The target was a bacterial BrnT family toxin.

Target sequence: MIDLHRVEGFEWDPGNARKNEKHGVTQAEAEQIFVNEPLLLLADDKHSHREARFYALGKTNEERLLHISFTFRGNGTRIRIISARPMHRKERSIYEQKTP

Starting nanobody (VHH), numbered sequentially along the chain: QVQLVESGGGLVQAGGSLRLSCAASGFTVSSYRMYWYRQAPGKEREWVAAIRRSGGSTRYADSVKGRFTISRDNAKNTVYLQMNSLKPEDTAVYYCNVLAQNSSGRVEAYWGQGTQVTVSA

All structures and binding outcomes described here were computed predictions rather than measurements.

The first variant combined Tyr32Gly, Arg52Lys and Arg106Glu in the nanobody. Tyr32 had rested against target Val35, Arg52 had grazed target Glu37, and Arg106, in CDR3, had contacted target Ala28, hydrogen-bonded to Gln27 and formed a salt bridge with Glu31. Predicted binding was far weaker, and no reliable complex emerged. Placing an acid beside target Glu31 was plausibly unfavorable, although the other substitutions could have contributed.

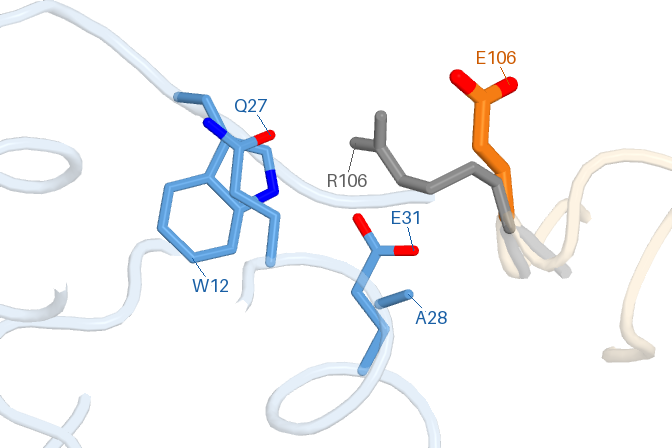
Arg106Glu near target Gln27, Ala28 and Glu31, with the old side chain in gray, the new one in orange and target residues in blue. These views use one predicted model apiece and draw its polar contacts as dashes; the description keeps to bonds found in a majority of the models.

Tyr35Asp, Arg53Gly and Arg106Thr were next introduced into the starting design. Besides Arg106, these replaced a ring lying against target His5 and an arginine that hydrogen-bonded to target Val35 and Glu37. The variant scored far below the start and could not be placed with confidence. Shortening three contacting side chains at once probably removed too much of the interface.

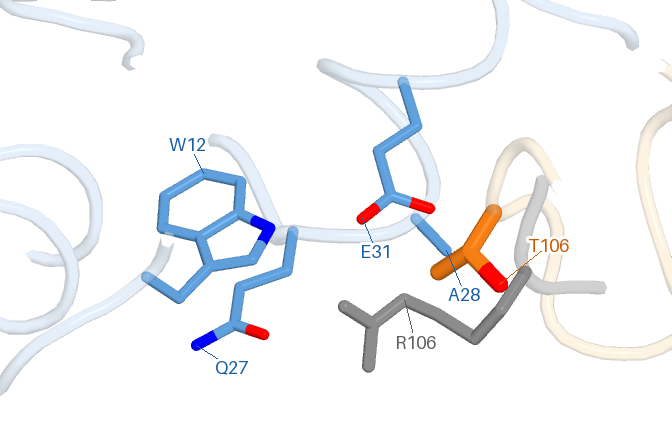
Arg106Thr near target Gln27, Ala28 and Glu31, with the variant overlaid on the earlier pose.

Another variant carried Ser54Trp, Leu99Val and Gly105Glu. Ser54 had hydrogen-bonded to target Glu37, Leu99 had packed against target Val7, Glu8 and Val35, and Gly105 had only brushed the target. Predicted affinity was lower. Trp54 found no lasting contact, Val99 retained only target Val35, and Glu105 lay near the acidic target Glu31, while binder Arg106 lost its contacts with Gln27 and Ala28. Any of these changes might have been responsible.

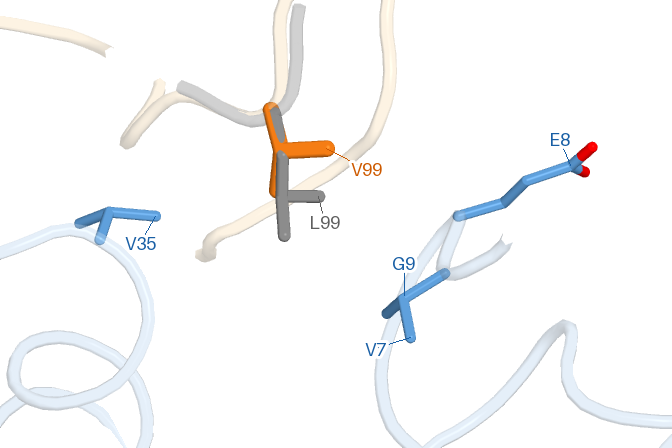
Leu99Val beside target Val7, Glu8 and Val35.

Tyr35Arg in CDR1 was paired with Arg52Tyr in CDR2, replacing the ring against target His5 and the arginine that skimmed target Glu37. Predicted binding was stronger, and this became the working design. Arg35 hydrogen-bonded to the backbone of target Leu4, His5 and Val7, while Tyr52 packed against Glu37. Elsewhere, binder Arg45 gained a salt bridge to target Glu8, whereas binder Arg33 and Arg59 lost their bonds to Phe34 and Asp3, respectively. Arginine's several hydrogen-bond donors seemed well suited to the backbone carbonyls of this target loop.

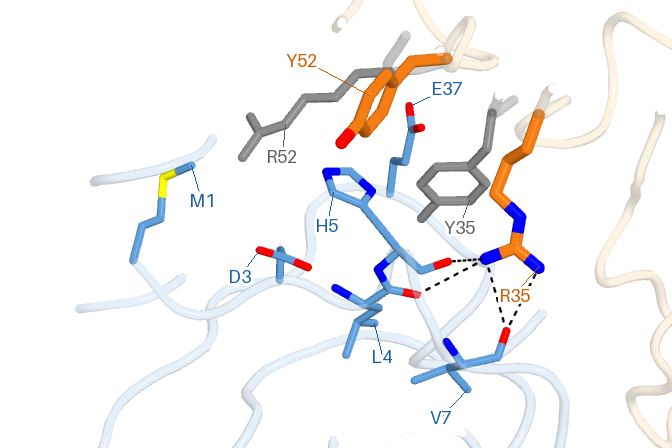
Tyr35Arg and Arg52Tyr with target Leu4, His5, Val7 and Glu37.

Leu99Ser was tested alone, at a CDR3 position that now packed against target Glu8 and Val35. It scored below the working design. Ser99 hydrogen-bonded to the Glu8 backbone, and binder Tyr52 and Arg59 picked up polar contacts with target Asp3, but these apparently did not compensate for the lost nonpolar packing.

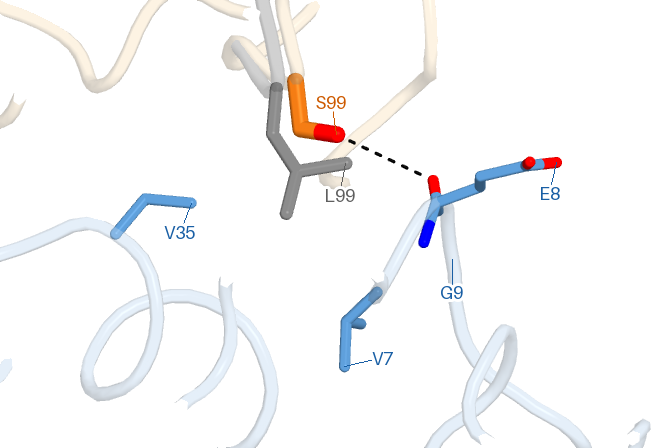
Leu99Ser beside target Val7, Glu8 and Val35.

Leu99Thr replaced the same leucine with a short, branched, polar residue. Predicted affinity fell. The same contacts with target Asp3 appeared, but Thr99 only skimmed target Val7, Glu8 and Val35, suggesting that the site needed leucine's reach as well as its hydrophobicity.

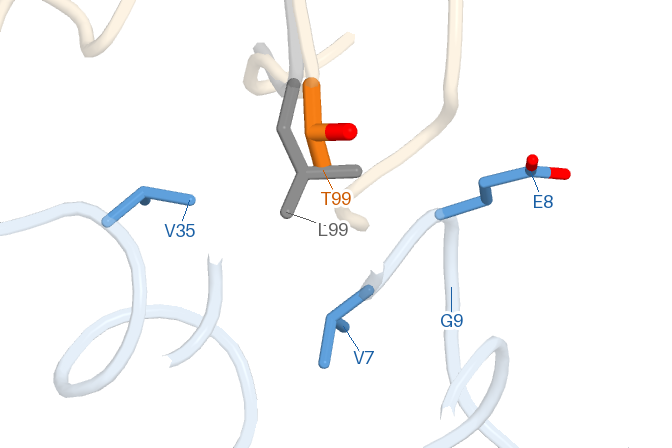
Leu99Thr beside target Val7, Glu8 and Val35.

Leu99Asn was combined with Ser54Phe and Gly105Tyr, altering that leucine, the serine bonded to target Glu37 and the glycine near target Ala28 and Gln32. The result was weaker predicted binding. Asn99 traded packing for a hydrogen bond to the target Val7 backbone. Phe54 kept the backbone bond to Glu37 but replaced the side-chain bond with packing, and Tyr105 made little contact. Polarity at position 99 was a likely cause, though it was not isolated here.

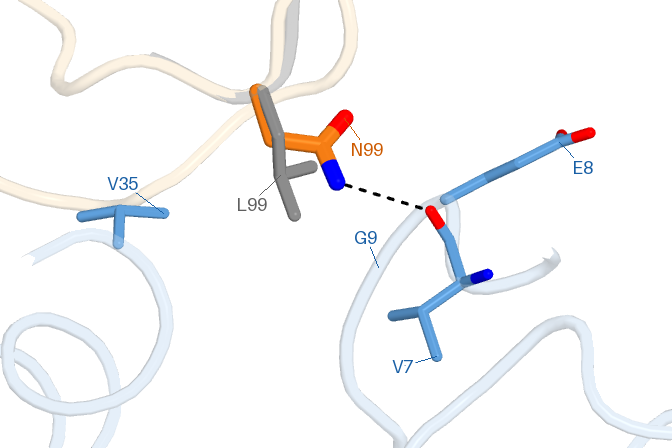
Leu99Asn beside target Val7, Glu8 and Val35.

Gln101Leu and Arg106Tyr were made together in CDR3. Gln101 had hydrogen-bonded to target Asn61, and Arg106 had engaged target Gln27, Ala28 and Glu31. Predicted affinity was essentially unchanged, and the working design was retained. Leu101 lightly touched target Gln32 and Asn61, while Tyr106 lay against Gln27 and Ala28 without the former hydrogen bond or salt bridge. The salt bridge was thus not indispensable, although opposing effects could have cancelled.

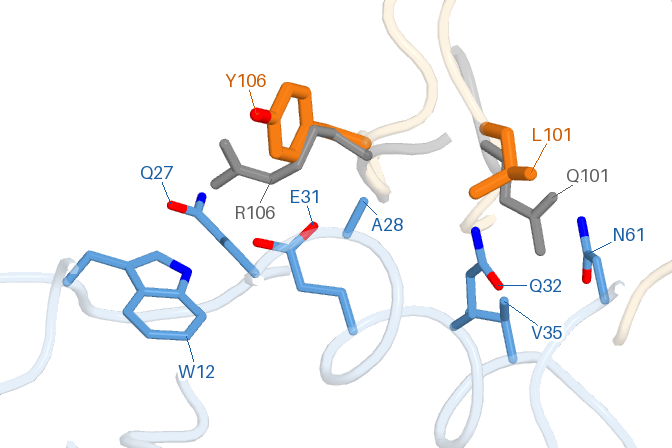
Arg106Tyr and Gln101Leu with target Gln27, Ala28, Glu31, Gln32 and Asn61.

Gln101Leu was also tried with Gly105Asn and the reversion Arg35Tyr, which removed the arginine bonded to the backbone of target Leu4, His5 and Val7. This variant scored level with the working design and was not adopted. Tyr35 returned to target His5, and Leu101 and Asn105 made only glancing contacts. Binder Arg33 regained its bond to the target Phe34 backbone and binder Arg59 met target Met1, perhaps offsetting part of the loss.

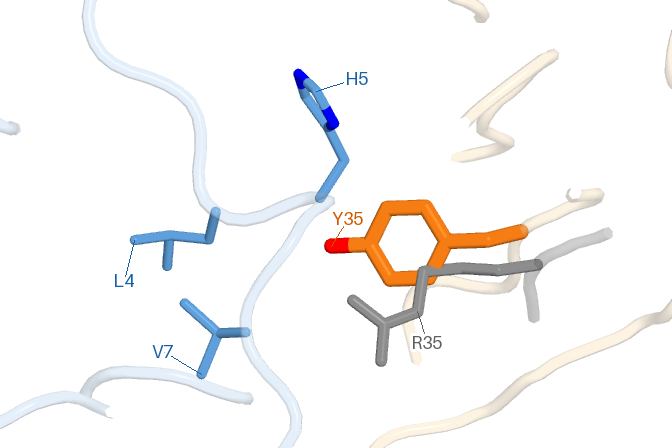
Arg35Tyr beside target Leu4, His5 and Val7.

Tyr52Ser alone removed the ring that packed against target Glu37. Predicted binding stayed about the same, and Tyr52 was kept. Ser52 made no consistent contact and binder Ser54 lost its bonds to Glu37, while binder Arg59 recovered its salt bridge with target Asp3. This tolerance suggested that the earlier gain from Tyr35Arg and Arg52Tyr owed more to Arg35.

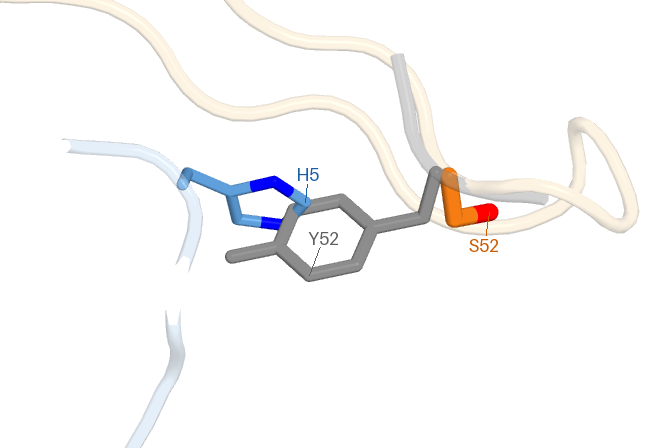
Tyr52Ser near target His5, with the earlier binder overlaid on the new pose.

Gln101Leu was then examined by itself, removing the hydrogen bond to target Asn61. Predicted affinity was higher, and the variant became the working design. Leu101 made only slight contact with target Gln32 and Asn61, so the contacts did not explain the gain. The result did imply that Arg106Tyr, and Arg35Tyr together with Gly105Asn, had carried costs that masked this benefit.

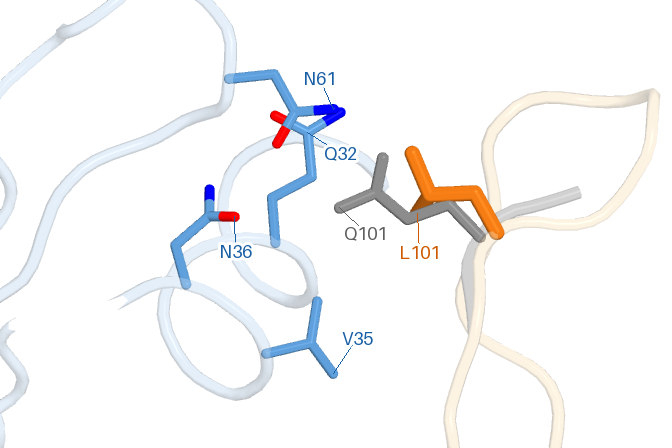
Gln101Leu near target Gln32, Val35 and Asn61.

Arg59Tyr altered a CDR2 residue that had no persistent target contact in the working design. The variant scored neither clearly above nor below it and was set aside. Tyr59 packed against target His5 and binder Arg33 bonded to the target Phe34 backbone, but these additions evidently counted for little on their own.

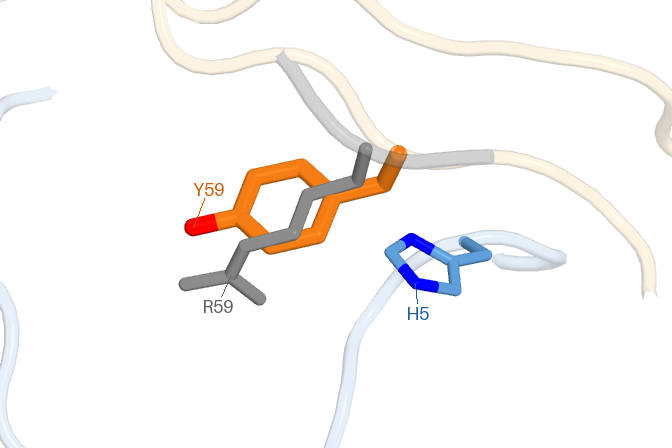
Arg59Tyr beside target His5.

Arg33Val, Leu99Tyr and Val107Leu formed the next variant. Arg33 had grazed target Leu4 and Phe34, and Leu99 had packed against target Val7, Glu8 and Val35. Val107 had nestled against target Phe10, Glu31 and Val35, with its backbone hydrogen-bonded to Glu31. Predicted binding was much weaker, with no dependable pose. Enlarging two closely packed CDR3 residues may have crowded the interface, though the loss of Arg33 could also have mattered.

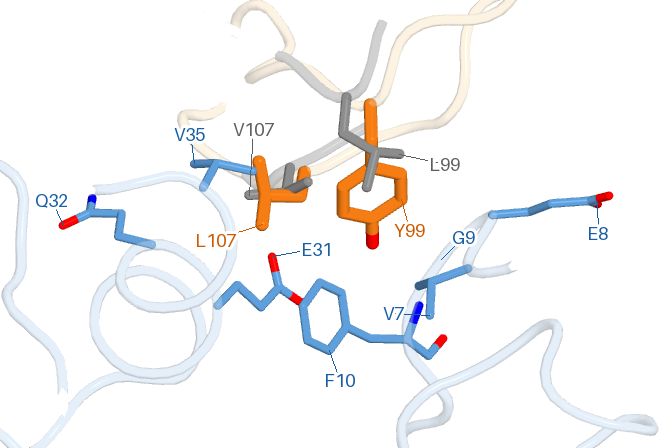
Leu99Tyr and Val107Leu with target Val7, Glu8, Phe10, Glu31 and Val35.

Tyr32Lys and Arg53Trp were introduced along with Arg59Tyr. Neither Tyr32 nor Arg59 held a stable contact at this stage, whereas Arg53 hydrogen-bonded to target Asn36 and Glu37 and packed against the latter. The combination scored above the working design and replaced it. Lys32 bonded to the target Val35 backbone, Trp53 spread across target Val35, Asn36 and Glu37, and Tyr59 met target His5. Binder Arg33 engaged target Leu4 and Phe34 and binder Trp47 reached target Arg6, while binder Tyr52 left Glu37 and Leu99 left Val35. Because Arg59Tyr alone had been neutral, the gain probably involved the broad indole surface, the lysine's hydrogen bond, or both.

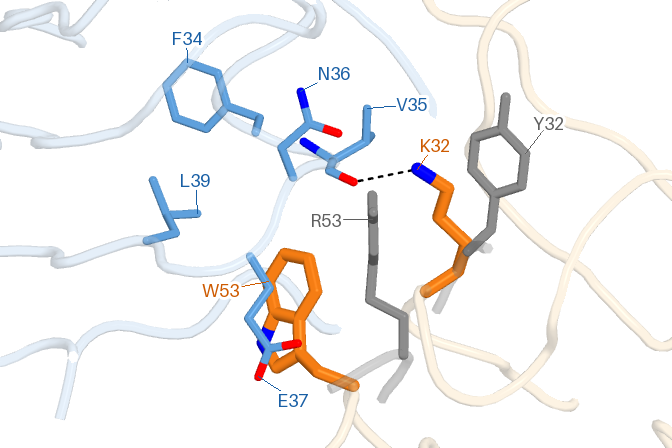
Arg53Trp and Tyr32Lys with target Val35, Asn36 and Glu37.

Val107Gly and Ala109Asp changed the valine seated against target Phe10, Glu31 and Val35 and an alanine at the edge of target Glu8. Predicted affinity dropped sharply, and the binding mode became uncertain. Glycine would have emptied a hydrophobic site and loosened the loop, and aspartate could have repelled Glu8, but the two effects were not separable.

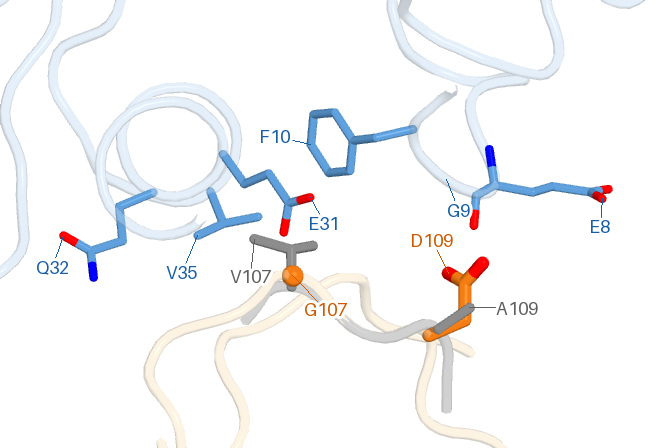
Val107Gly and Ala109Asp with target Glu8, Phe10, Glu31 and Val35.

Tyr52Phe, Tyr59Leu and Arg106Lys were applied together. Both tyrosines now lay against target His5, with Tyr52 also hydrogen-bonded to it, and Arg106 still engaged target Gln27, Ala28 and Glu31. Predicted binding weakened. Lys106 reproduced the arginine's contacts, but Phe52 disengaged and Leu59 shifted to target Asp3. Although binder Arg35 gained packing on His5, the loss of both tyrosine contacts there seemed the likelier cause.

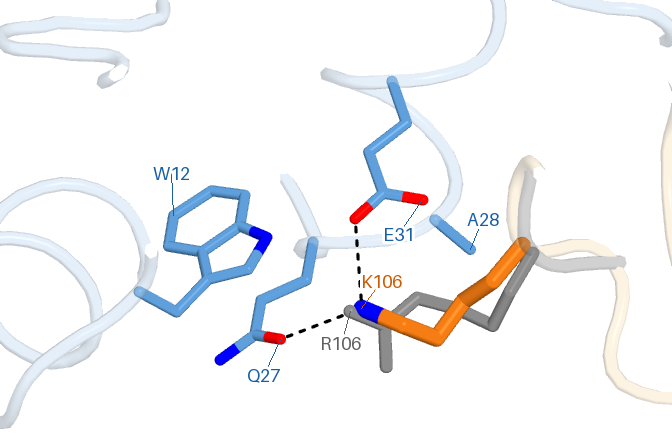
Arg106Lys near target Gln27, Ala28 and Glu31.

The reversions Arg35Tyr and Trp53Arg were combined with Arg106Ser. The replaced residues had bound the target backbone at Leu4, His5 and Val7, covered target Val35 through Glu37, and paired with target Glu31, respectively. This variant scored far below the working design and yielded no credible pose. Three separate anchoring points had been disturbed, so the loss could not be assigned to any one.

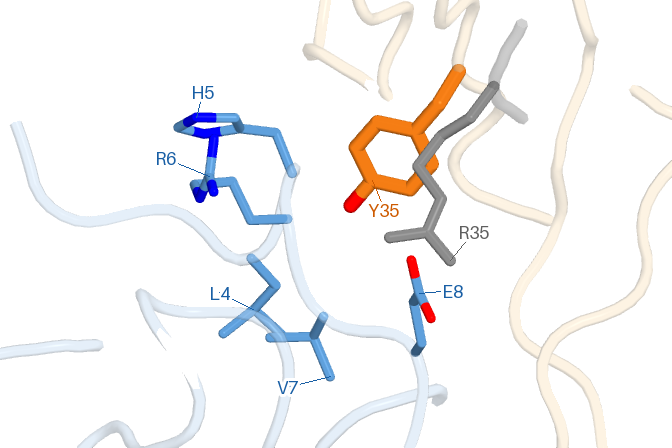
Arg35Tyr beside target Leu4, His5 and Val7.

The best design overall carried Tyr32Lys, Tyr35Arg, Arg52Tyr, Arg53Trp, Arg59Tyr and Gln101Leu. Its modelled interface was confident, and its predicted binding was far stronger than that of the starting nanobody.

Final sequence: QVQLVESGGGLVQAGGSLRLSCAASGFTVSSKRMRWYRQAPGKEREWVAAIYWSGGSTYYADSVKGRFTISRDNAKNTVYLQMNSLKPEDTAVYYCNVLALNSSGRVEAYWGQGTQVTVSA

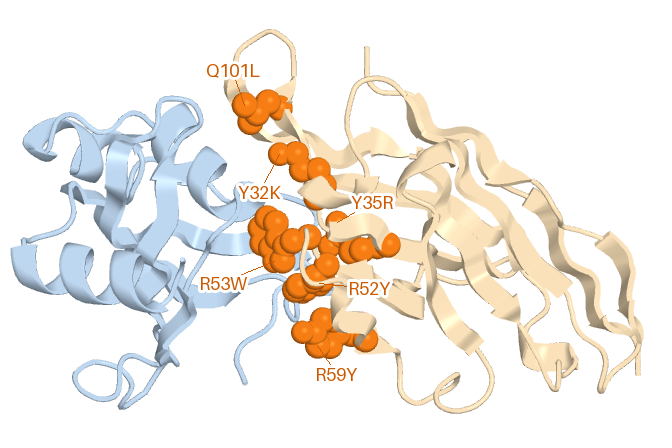
The final complex, with the target in pale blue, the binder in pale orange and side chains that differ from the start as orange spheres.

Taken together, the predictions favored a binder with fitted aliphatic residues in CDR3: Leu99 against target Val7 and Glu8, and Val107 against target Phe10, Glu31 and Val35. Leu101, which packed against target Gln32 and Asn61 in the final model, was the only substitution to improve predicted binding when tested alone. A long, basic residue at binder position 106 suited target Glu31, with lysine able to make the same contacts as arginine.

At the target's N-terminal loop, the models favored binder Arg35 donating hydrogen bonds to the backbone, with Tyr52, Tyr59 and framework Trp47 around target His5. Along target Phe34 to Glu37, they favored hydrogen bonds from binder Lys32, Arg33 and Ser54 and broad packing by Trp53, although these contributions were not tested individually.

The clearest thing to avoid was a small or polar residue at binder position 99. On the less direct evidence of combined substitutions, the predictions also disfavored extra bulk at 99, a change of size at 107, large aromatics at 54, short side chains at 106, and acidic residues facing target Glu8 or Glu31.